A serine on a β-strand of the head-to-tail connector complex protein offers its backbone to a strand of the 83-residue minibinder examined here. All structures and changes in binding are computational predictions, and they may be mistaken.

Target sequence: MSQWDEVVEVYSAVENTDGIYAKRDWTGPVLVLSSRASVQPDRNFEMRSPERDLAQERLHVYLPYTELVDDQHRVKWRGDWYEVDGPPDLWPYGSTRHTHLIIWRAKNG

Starting binder: SLLEVLEELKEILLEEGVPVPVPPNEEAAKKFVEALELVQEMSEEEFKEWYEEAKEEFKKDPIFTQYLTAIEVLYSIIKEESQ

Modelled complex:
Amino acid sequence: MSQWDEVVEVYSAVENTDGIYAKRDWTGPVLVLSSRASVQPDRNFEMRSPERDLAQERLHVYLPYTELVDDQHRVKWRGDWYEVDGPPDLWPYGSTRHTHLIIWRAKNG
Amino acid sequence: SLLEVLEELKEILLEEGVPVPVPPNEEAAKKFVEALELVQEMSEEEFKEWYEEAKEEFKKDPIFTQYLTAIEVLYSIIKEESQ
Repeated sequence: MSQWDEVVEVYSAVENTDGIYAKRDWTGPVLVLSSRASVQPDRNFEMRSPERDLAQERLHVYLPYTELVDDQHRVKWRGDWYEVDGPPDLWPYGSTRHTHLIIWRAKNG
Repeated sequence: SLLEVLEELKEILLEEGVPVPVPPNEEAAKKFVEALELVQEMSEEEFKEWYEEAKEEFKKDPIFTQYLTAIEVLYSIIKEESQ
């Protein structure tokens, strides 16, 4: 079954502990997870925020169930980097267990 | 080699629609492969007992919990293919 016809990679920042505070460092991101996924445009964002749609790309990512992704991660898809917007939706039950992410990036412009 | 085995398993898991965690070090990678080799020989009852003990042991570690999910899927594939 090929409903998961994309591949996405989920990365975390390296936490720097210089001084008292942990800080996220994205110059050497660490791969956490690779997964097949379905990737689709966010049609609701396009209708509600047309100015923001011109400035950023927002996507829905559906992947097989995993609890390893959170809103501090970034996603690499087809060579582009995306940020995770908000906590993932977890669907642990039903005929197809899955995780749903909303991801976004700034469009070239 | 260990890296070659891990790459083959990653390809299998990706094709089966399983998210593939990245082992944080060589020791974790070896333990994953060793666990997979062990469970292949287990009966369903033995696997269930092993799996539930491992889940409880690692329940607060999302990376190891994801490994257990991968092992459960691989075990199920092996049993289906034996038909």

That serine is target Ser34. It forms a backbone hydrogen bond with binder Val20, as target Val32 does with binder Val22. Binder Leu14 and Pro19 lie against this stretch of the target, while the binder's fourth helix meets a loop bearing Thr66 and Leu68. Each step alters the template, meaning the best design so far, and is compared with it.

## Step 1: positions 10 and 66

Lys10Phe + Gln66Met lowers predicted affinity. In the template, Lys10 of the first helix grazes target Ser34, while Gln66 of the fourth hydrogen-bonds to target Thr66 and rests on Leu68. Methionine lacks the amide for that bond, but the variant cannot be placed reliably, and neither substitution is tested alone.

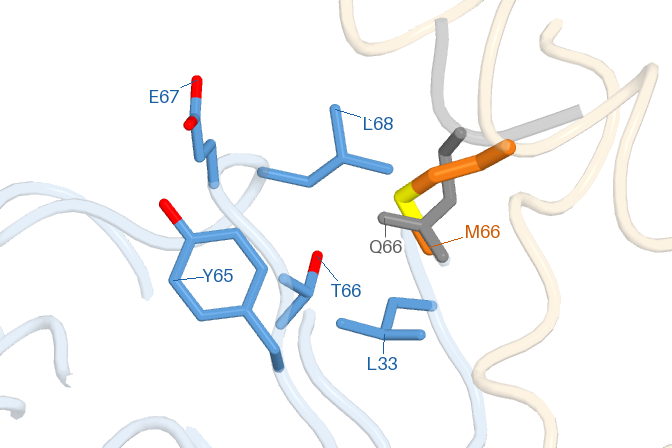
Gln66Met near target Thr66 and Leu68, with the old side chain gray, the new one orange and target residues blue. Dashes in these pictures mark polar contacts in a single prediction; the text follows the consensus of the predictions, so the two can differ.

## Step 2: positions 63 and 66

The predicted effect of Ile63Ala + Gln66Leu is negative. Both original residues lean on target Leu68 from the fourth helix. Alanine offers less nonpolar surface, and leucine cannot reproduce the glutamine's hydrogen bond. Either loss could matter, and the variant's position is too uncertain to tell.

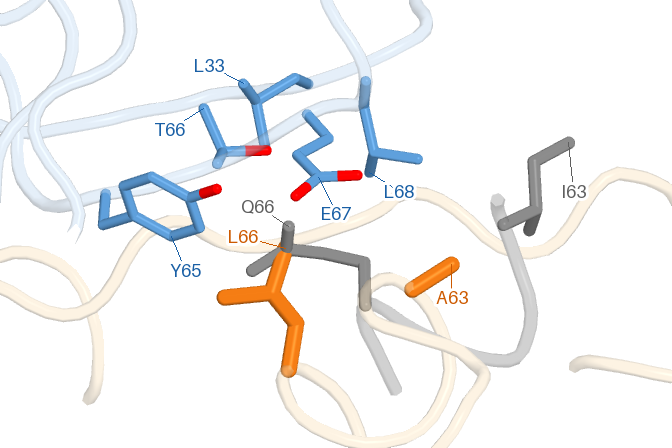
Ile63Ala + Gln66Leu beside target Thr66 and Leu68.

## Step 3: positions 14 and 21

With Leu14Gly + Pro21Val, predicted affinity falls. Leu14 covers target Ser34 and Ser35, whereas Pro21, in the binder's strand, only brushes Val32, Leu33 and Leu68. No dependable binding mode emerges. Glycine removes a side chain and may loosen the first helix, though losing the rigid proline could also contribute.

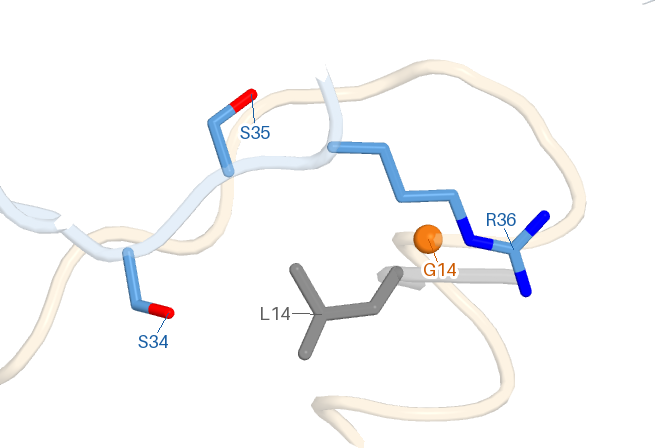
Leu14Gly with target Ser34, Ser35 and Arg36.

## Step 4: position 18

Val18Tyr has a negative predicted effect. This valine, in the loop before the binder's strand, makes only marginal contact with target Ser34, and the tyrosine variant has no settled position. The contacts do not explain the decline.

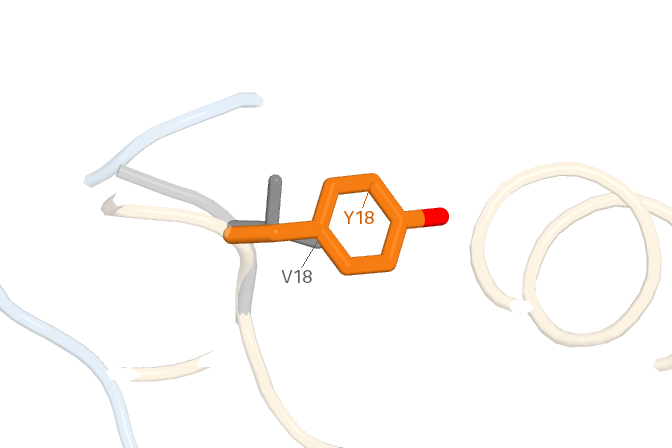
Val18Tyr, with no target residue close enough to be drawn.

## Step 5: position 20

Predicted affinity drops with Val20Glu. The valine bonds to target Ser34 through its backbone, which glutamate could also do in principle, yet the complex becomes uncertain. A charged group may be poorly accommodated beside the paired strands.

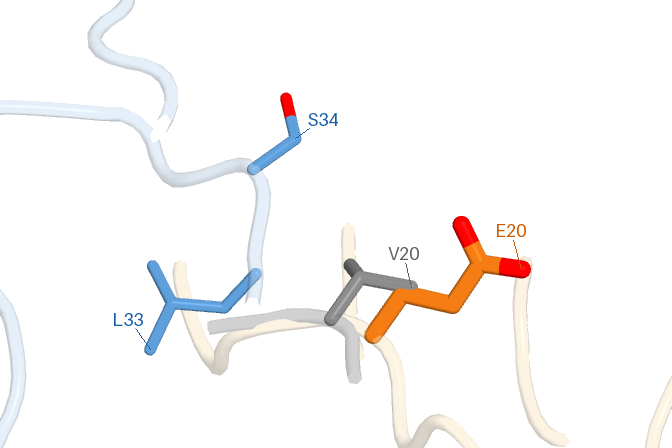
Val20Glu next to target Leu33 and Ser34.

## Step 6: position 62

For Pro62Tyr, the predicted effect is negative. The proline sits in the fourth helix, just within reach of target Leu68, and no reliable arrangement is found with tyrosine. The aromatic ring may crowd the target loop, although so faint an original contact says little about the cause.

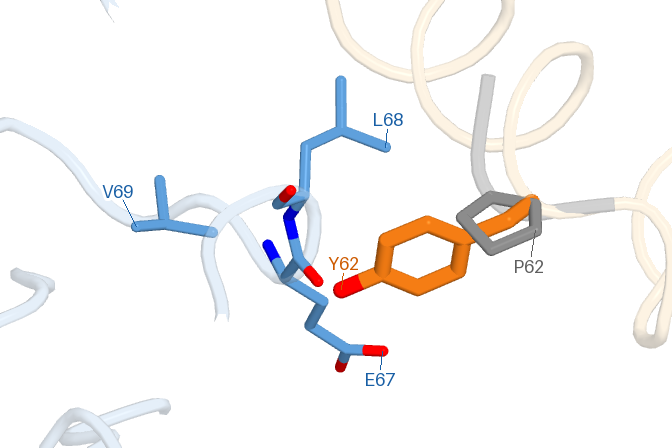
Pro62Tyr, overlaid on the template's pose, near target Glu67, Leu68 and Val69.

## Step 7: positions 14 and 17

Leu14Met + Gly17Asp raises predicted affinity. Met14 keeps the leucine's contacts with target Ser34 and Ser35 and extends to Val7. In the following loop, where glycine merely skimmed target Pro64, Asp17 lies against Trp4 and forms a salt bridge with the positively charged Arg36. Either change could supply the gain, and both enter the template.

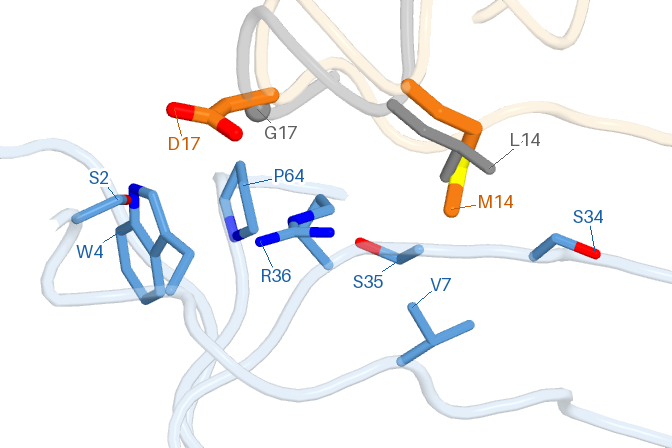
Leu14Met + Gly17Asp among target Trp4, Val7, Ser34, Ser35 and Arg36.

## Step 8: position 19

Predicted affinity falls sharply with Pro19Trp. From the binder's strand, the proline nestles among target Leu33, Ser35, Pro64 and Thr66. The variant cannot be positioned with confidence, plausibly because an indole ring is too large for this space.

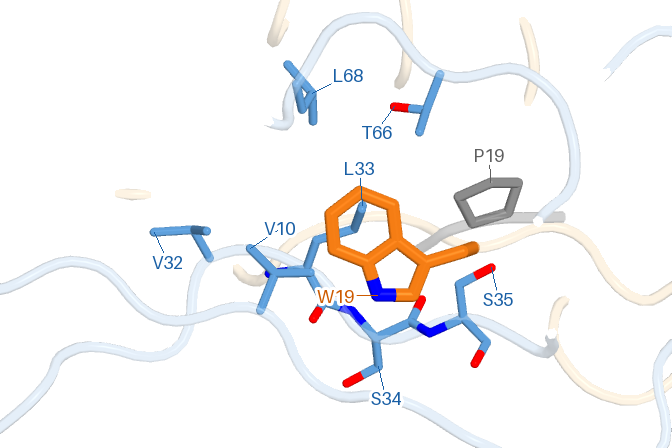
Pro19Trp, superimposed on the template's pose, with target Leu33, Ser35 and Thr66.

## Step 9: position 19

Pro19Leu has a strongly negative predicted effect. Leucine is nonpolar and smaller than tryptophan, but the proline's fit against target Leu33 and Pro64 again gives way to an uncertain complex. Even a medium-sized side chain may project far enough to hold the strands apart.

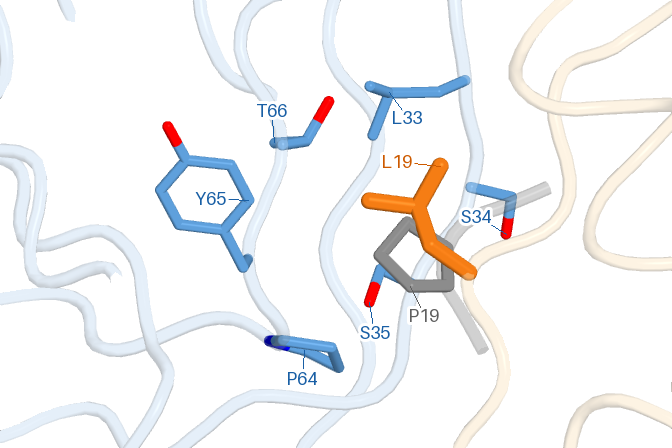
Pro19Leu near target Leu33, Ser35, Pro64 and Thr66.

## Step 10: position 20

Val20Ala leaves predicted affinity essentially unchanged. The backbone hydrogen bond to target Ser34 persists, so the valine's branches appear dispensable. Together with the glutamate result, this suggests that a compact, uncharged residue suffices. The template retains valine.

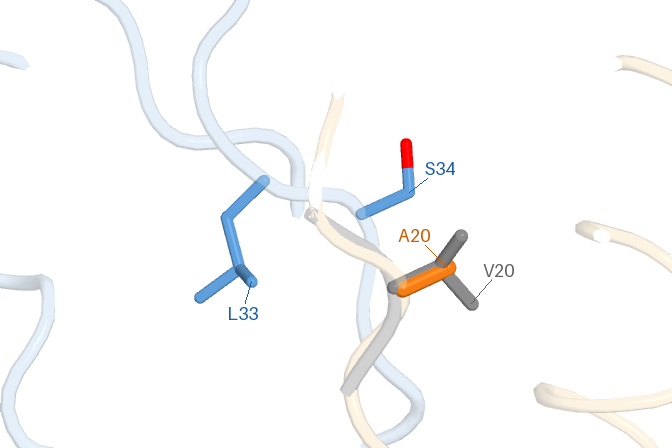
Val20Ala alongside target Leu33 and Ser34.

## Step 11: positions 20 and 22

A large fall in predicted affinity follows Val20Gln + Val22Pro. The original residues make the backbone bonds to target Ser34 and Val32, and Val22 also contacts Leu31. The variant has no credible placement. Proline lacks an amide hydrogen and could disrupt the pairing, but the longer glutamine may share responsibility.

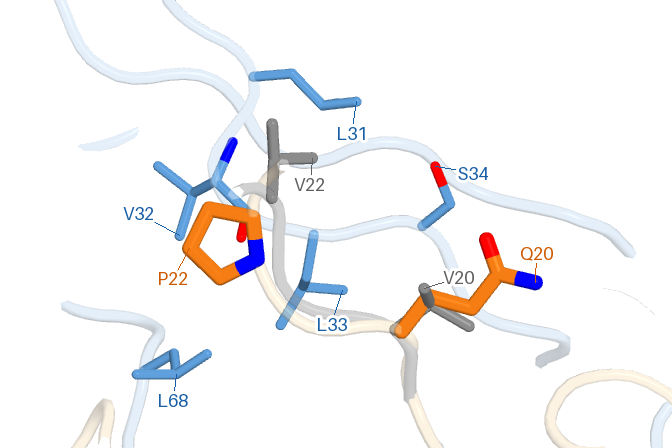
Val20Gln + Val22Pro opposite target Leu31, Val32, Leu33 and Ser34.

## Step 12: position 22

The predicted effect of Val22Ile is positive. Located just beyond the binder's strand, isoleucine preserves the backbone bond to target Val32 and the packing against Leu31 and Val32, and it also reaches Leu33. Its extra carbon probably covers more of this hydrophobic patch, while its β-branching still suits an extended backbone. Ile22 is carried forward.

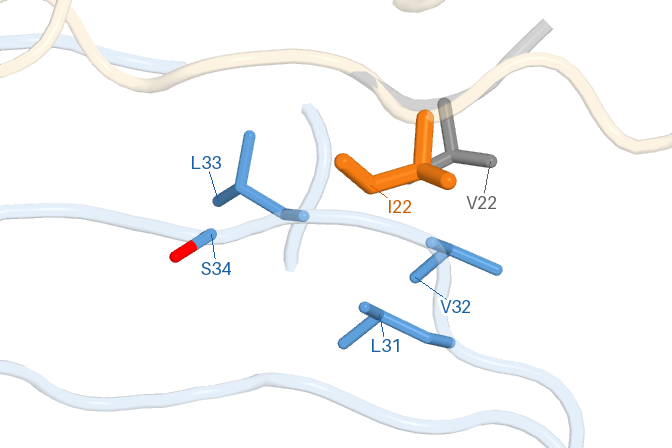
Val22Ile against target Leu31, Val32 and Leu33.

## Step 13: positions 19 and 22

Pro19Glu + Ile22Leu sends predicted affinity steeply down, and the binding mode becomes unclear. Glutamate would bring length and charge into the proline's space by target Leu33 and Pro64, while leucine shifts the branch point of the side chain covering Leu31 to Leu33. Steps 8 and 9 cast suspicion on position 19, but the two effects are not separated.

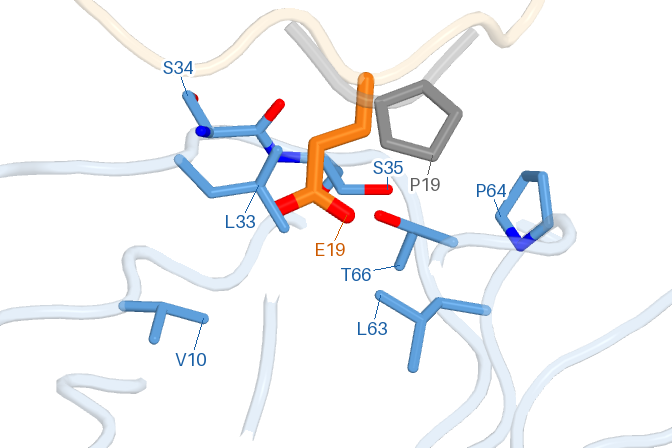
Pro19Glu, laid onto the template's pose, with target Leu33, Ser35, Pro64 and Thr66.

## Step 14: position 14

Reverting with Met14Leu has a neutral predicted effect. In the current template, methionine touches target Val7, Ser34, Ser35 and Arg36. Leucine keeps only Ser35, and binder Pro19 loses its own contact with that serine. These contacts seem to add little, which points to Asp17 as the likelier source of the gain in step 7. Met14 stays.

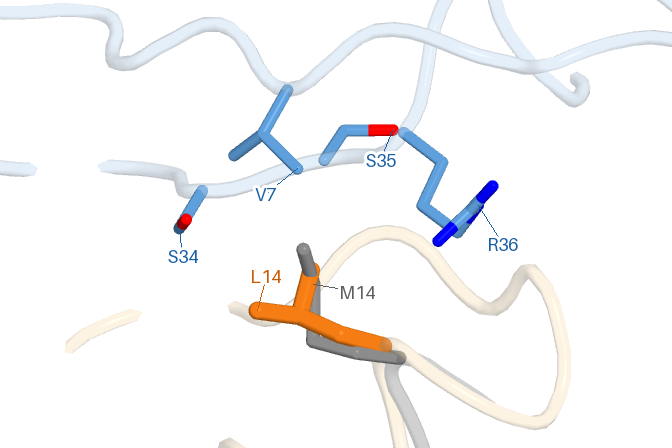
Met14Leu near target Val7, Ser34, Ser35 and Arg36.

## Step 15: position 21

With Pro21Lys, the predicted effect is severely negative. The proline's contacts with target Val32, Leu33 and Leu68 are too light to account for this, and the variant's position is unresolved. The ring may hold the binder's strand in shape, or the charged lysine may sit badly among nonpolar neighbors.

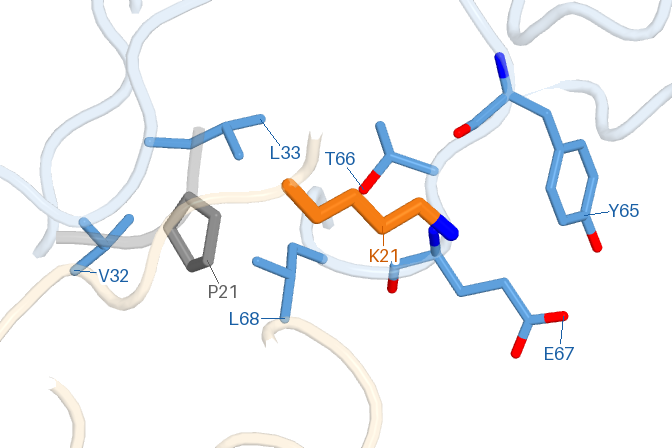
Pro21Lys, overlaid on the template's pose, beside target Val32, Leu33 and Leu68.

## Step 16: position 19

Predicted affinity rises with Pro19Ala. Alanine keeps the contacts with target Leu33 and Thr66 and gives up Ser35 and Pro64. Elsewhere, binder Ile22 now meets Ser34, and binder Gln66 gains packing against Thr66. The smaller residue may let the surfaces settle closer, consistent with the losses seen for larger ones. Ala19 joins the template.

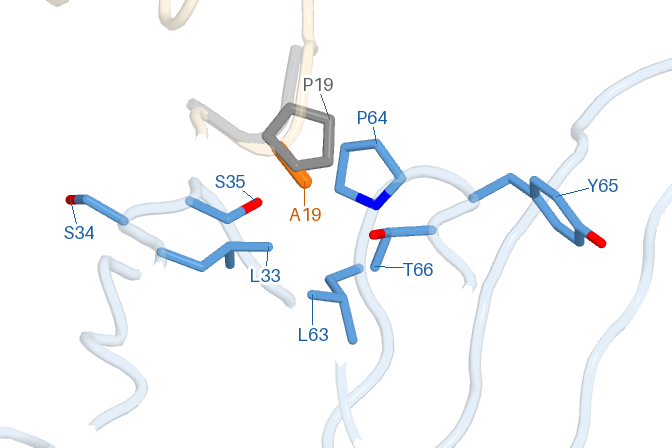
Pro19Ala among target Leu33, Ser35, Pro64 and Thr66.

## Step 17: position 18

Val18Pro lowers predicted affinity greatly. The valine is only in glancing contact with target Ser34, Ser35 and Pro64, yet no trustworthy complex is obtained with proline. Since tyrosine is also unfavorable here, valine may help shape the loop leading into the strand.

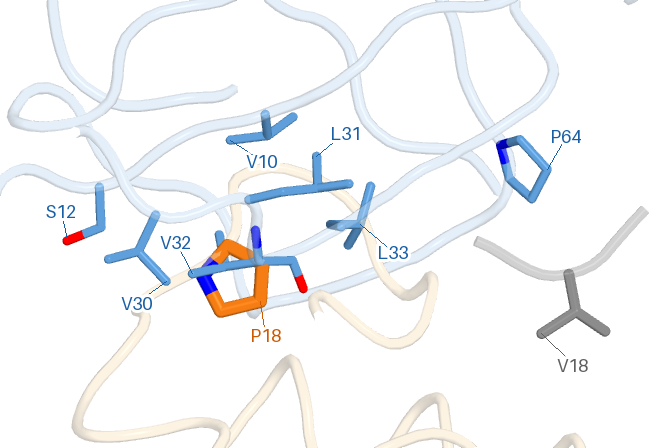
Val18Pro, superimposed on the template's pose, with target Val32, Leu33 and Pro64.

## The resulting design

The best design is that of step 16, carrying Leu14Met + Gly17Asp + Pro19Ala + Val22Ile. Its predicted affinity is far above that of the starting binder, and its interface is modelled with confidence.

Final binder: SLLEVLEELKEILMEEDVAVPIPPNEEAAKKFVEALELVQEMSEEEFKEWYEEAKEEFKKDPIFTQYLTAIEVLYSIIKEESQ

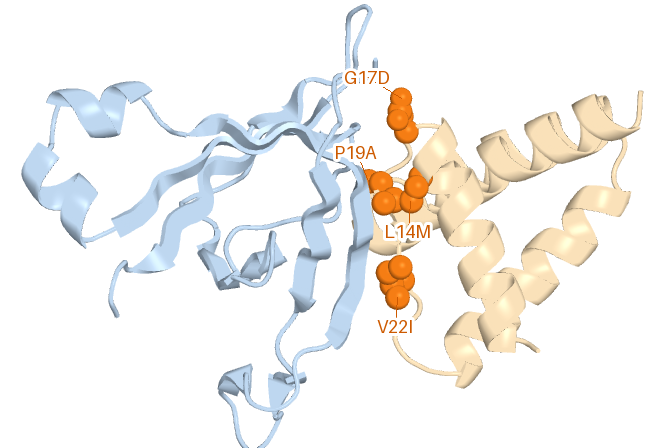
The whole final complex, with the target pale blue, the binder pale orange and side chains that differ from the start as orange spheres.

The predictions favor a binder that pairs its backbone with target Val32 and Ser34, through positions 22 and 20. Isoleucine is preferred to valine at 22, where it covers Leu31 to Ser34. Valine or alanine serves at 20, and a small alanine does best at 19, against Leu33 and Thr66.

To one side, methionine and leucine perform alike at 14, near target Ser35. Aspartate appears useful at 17, where it lies against Trp4, although its earlier salt bridge to Arg36 is absent from the final model. To the other side, binder Pro62 meets target Glu67, Ile63 meets Leu68, and Gln66 hydrogen-bonds to Thr66. The case for keeping a nonpolar side chain at 63 and an amide at 66 rests on paired substitutions only.

The predictions disfavor bulk at 19, glutamate at 20, lysine at 21 and, less certainly, proline at 22. They also favor leaving Val18 and Pro62 in place, since the replacements tried there lower predicted affinity despite the modest contacts these residues make.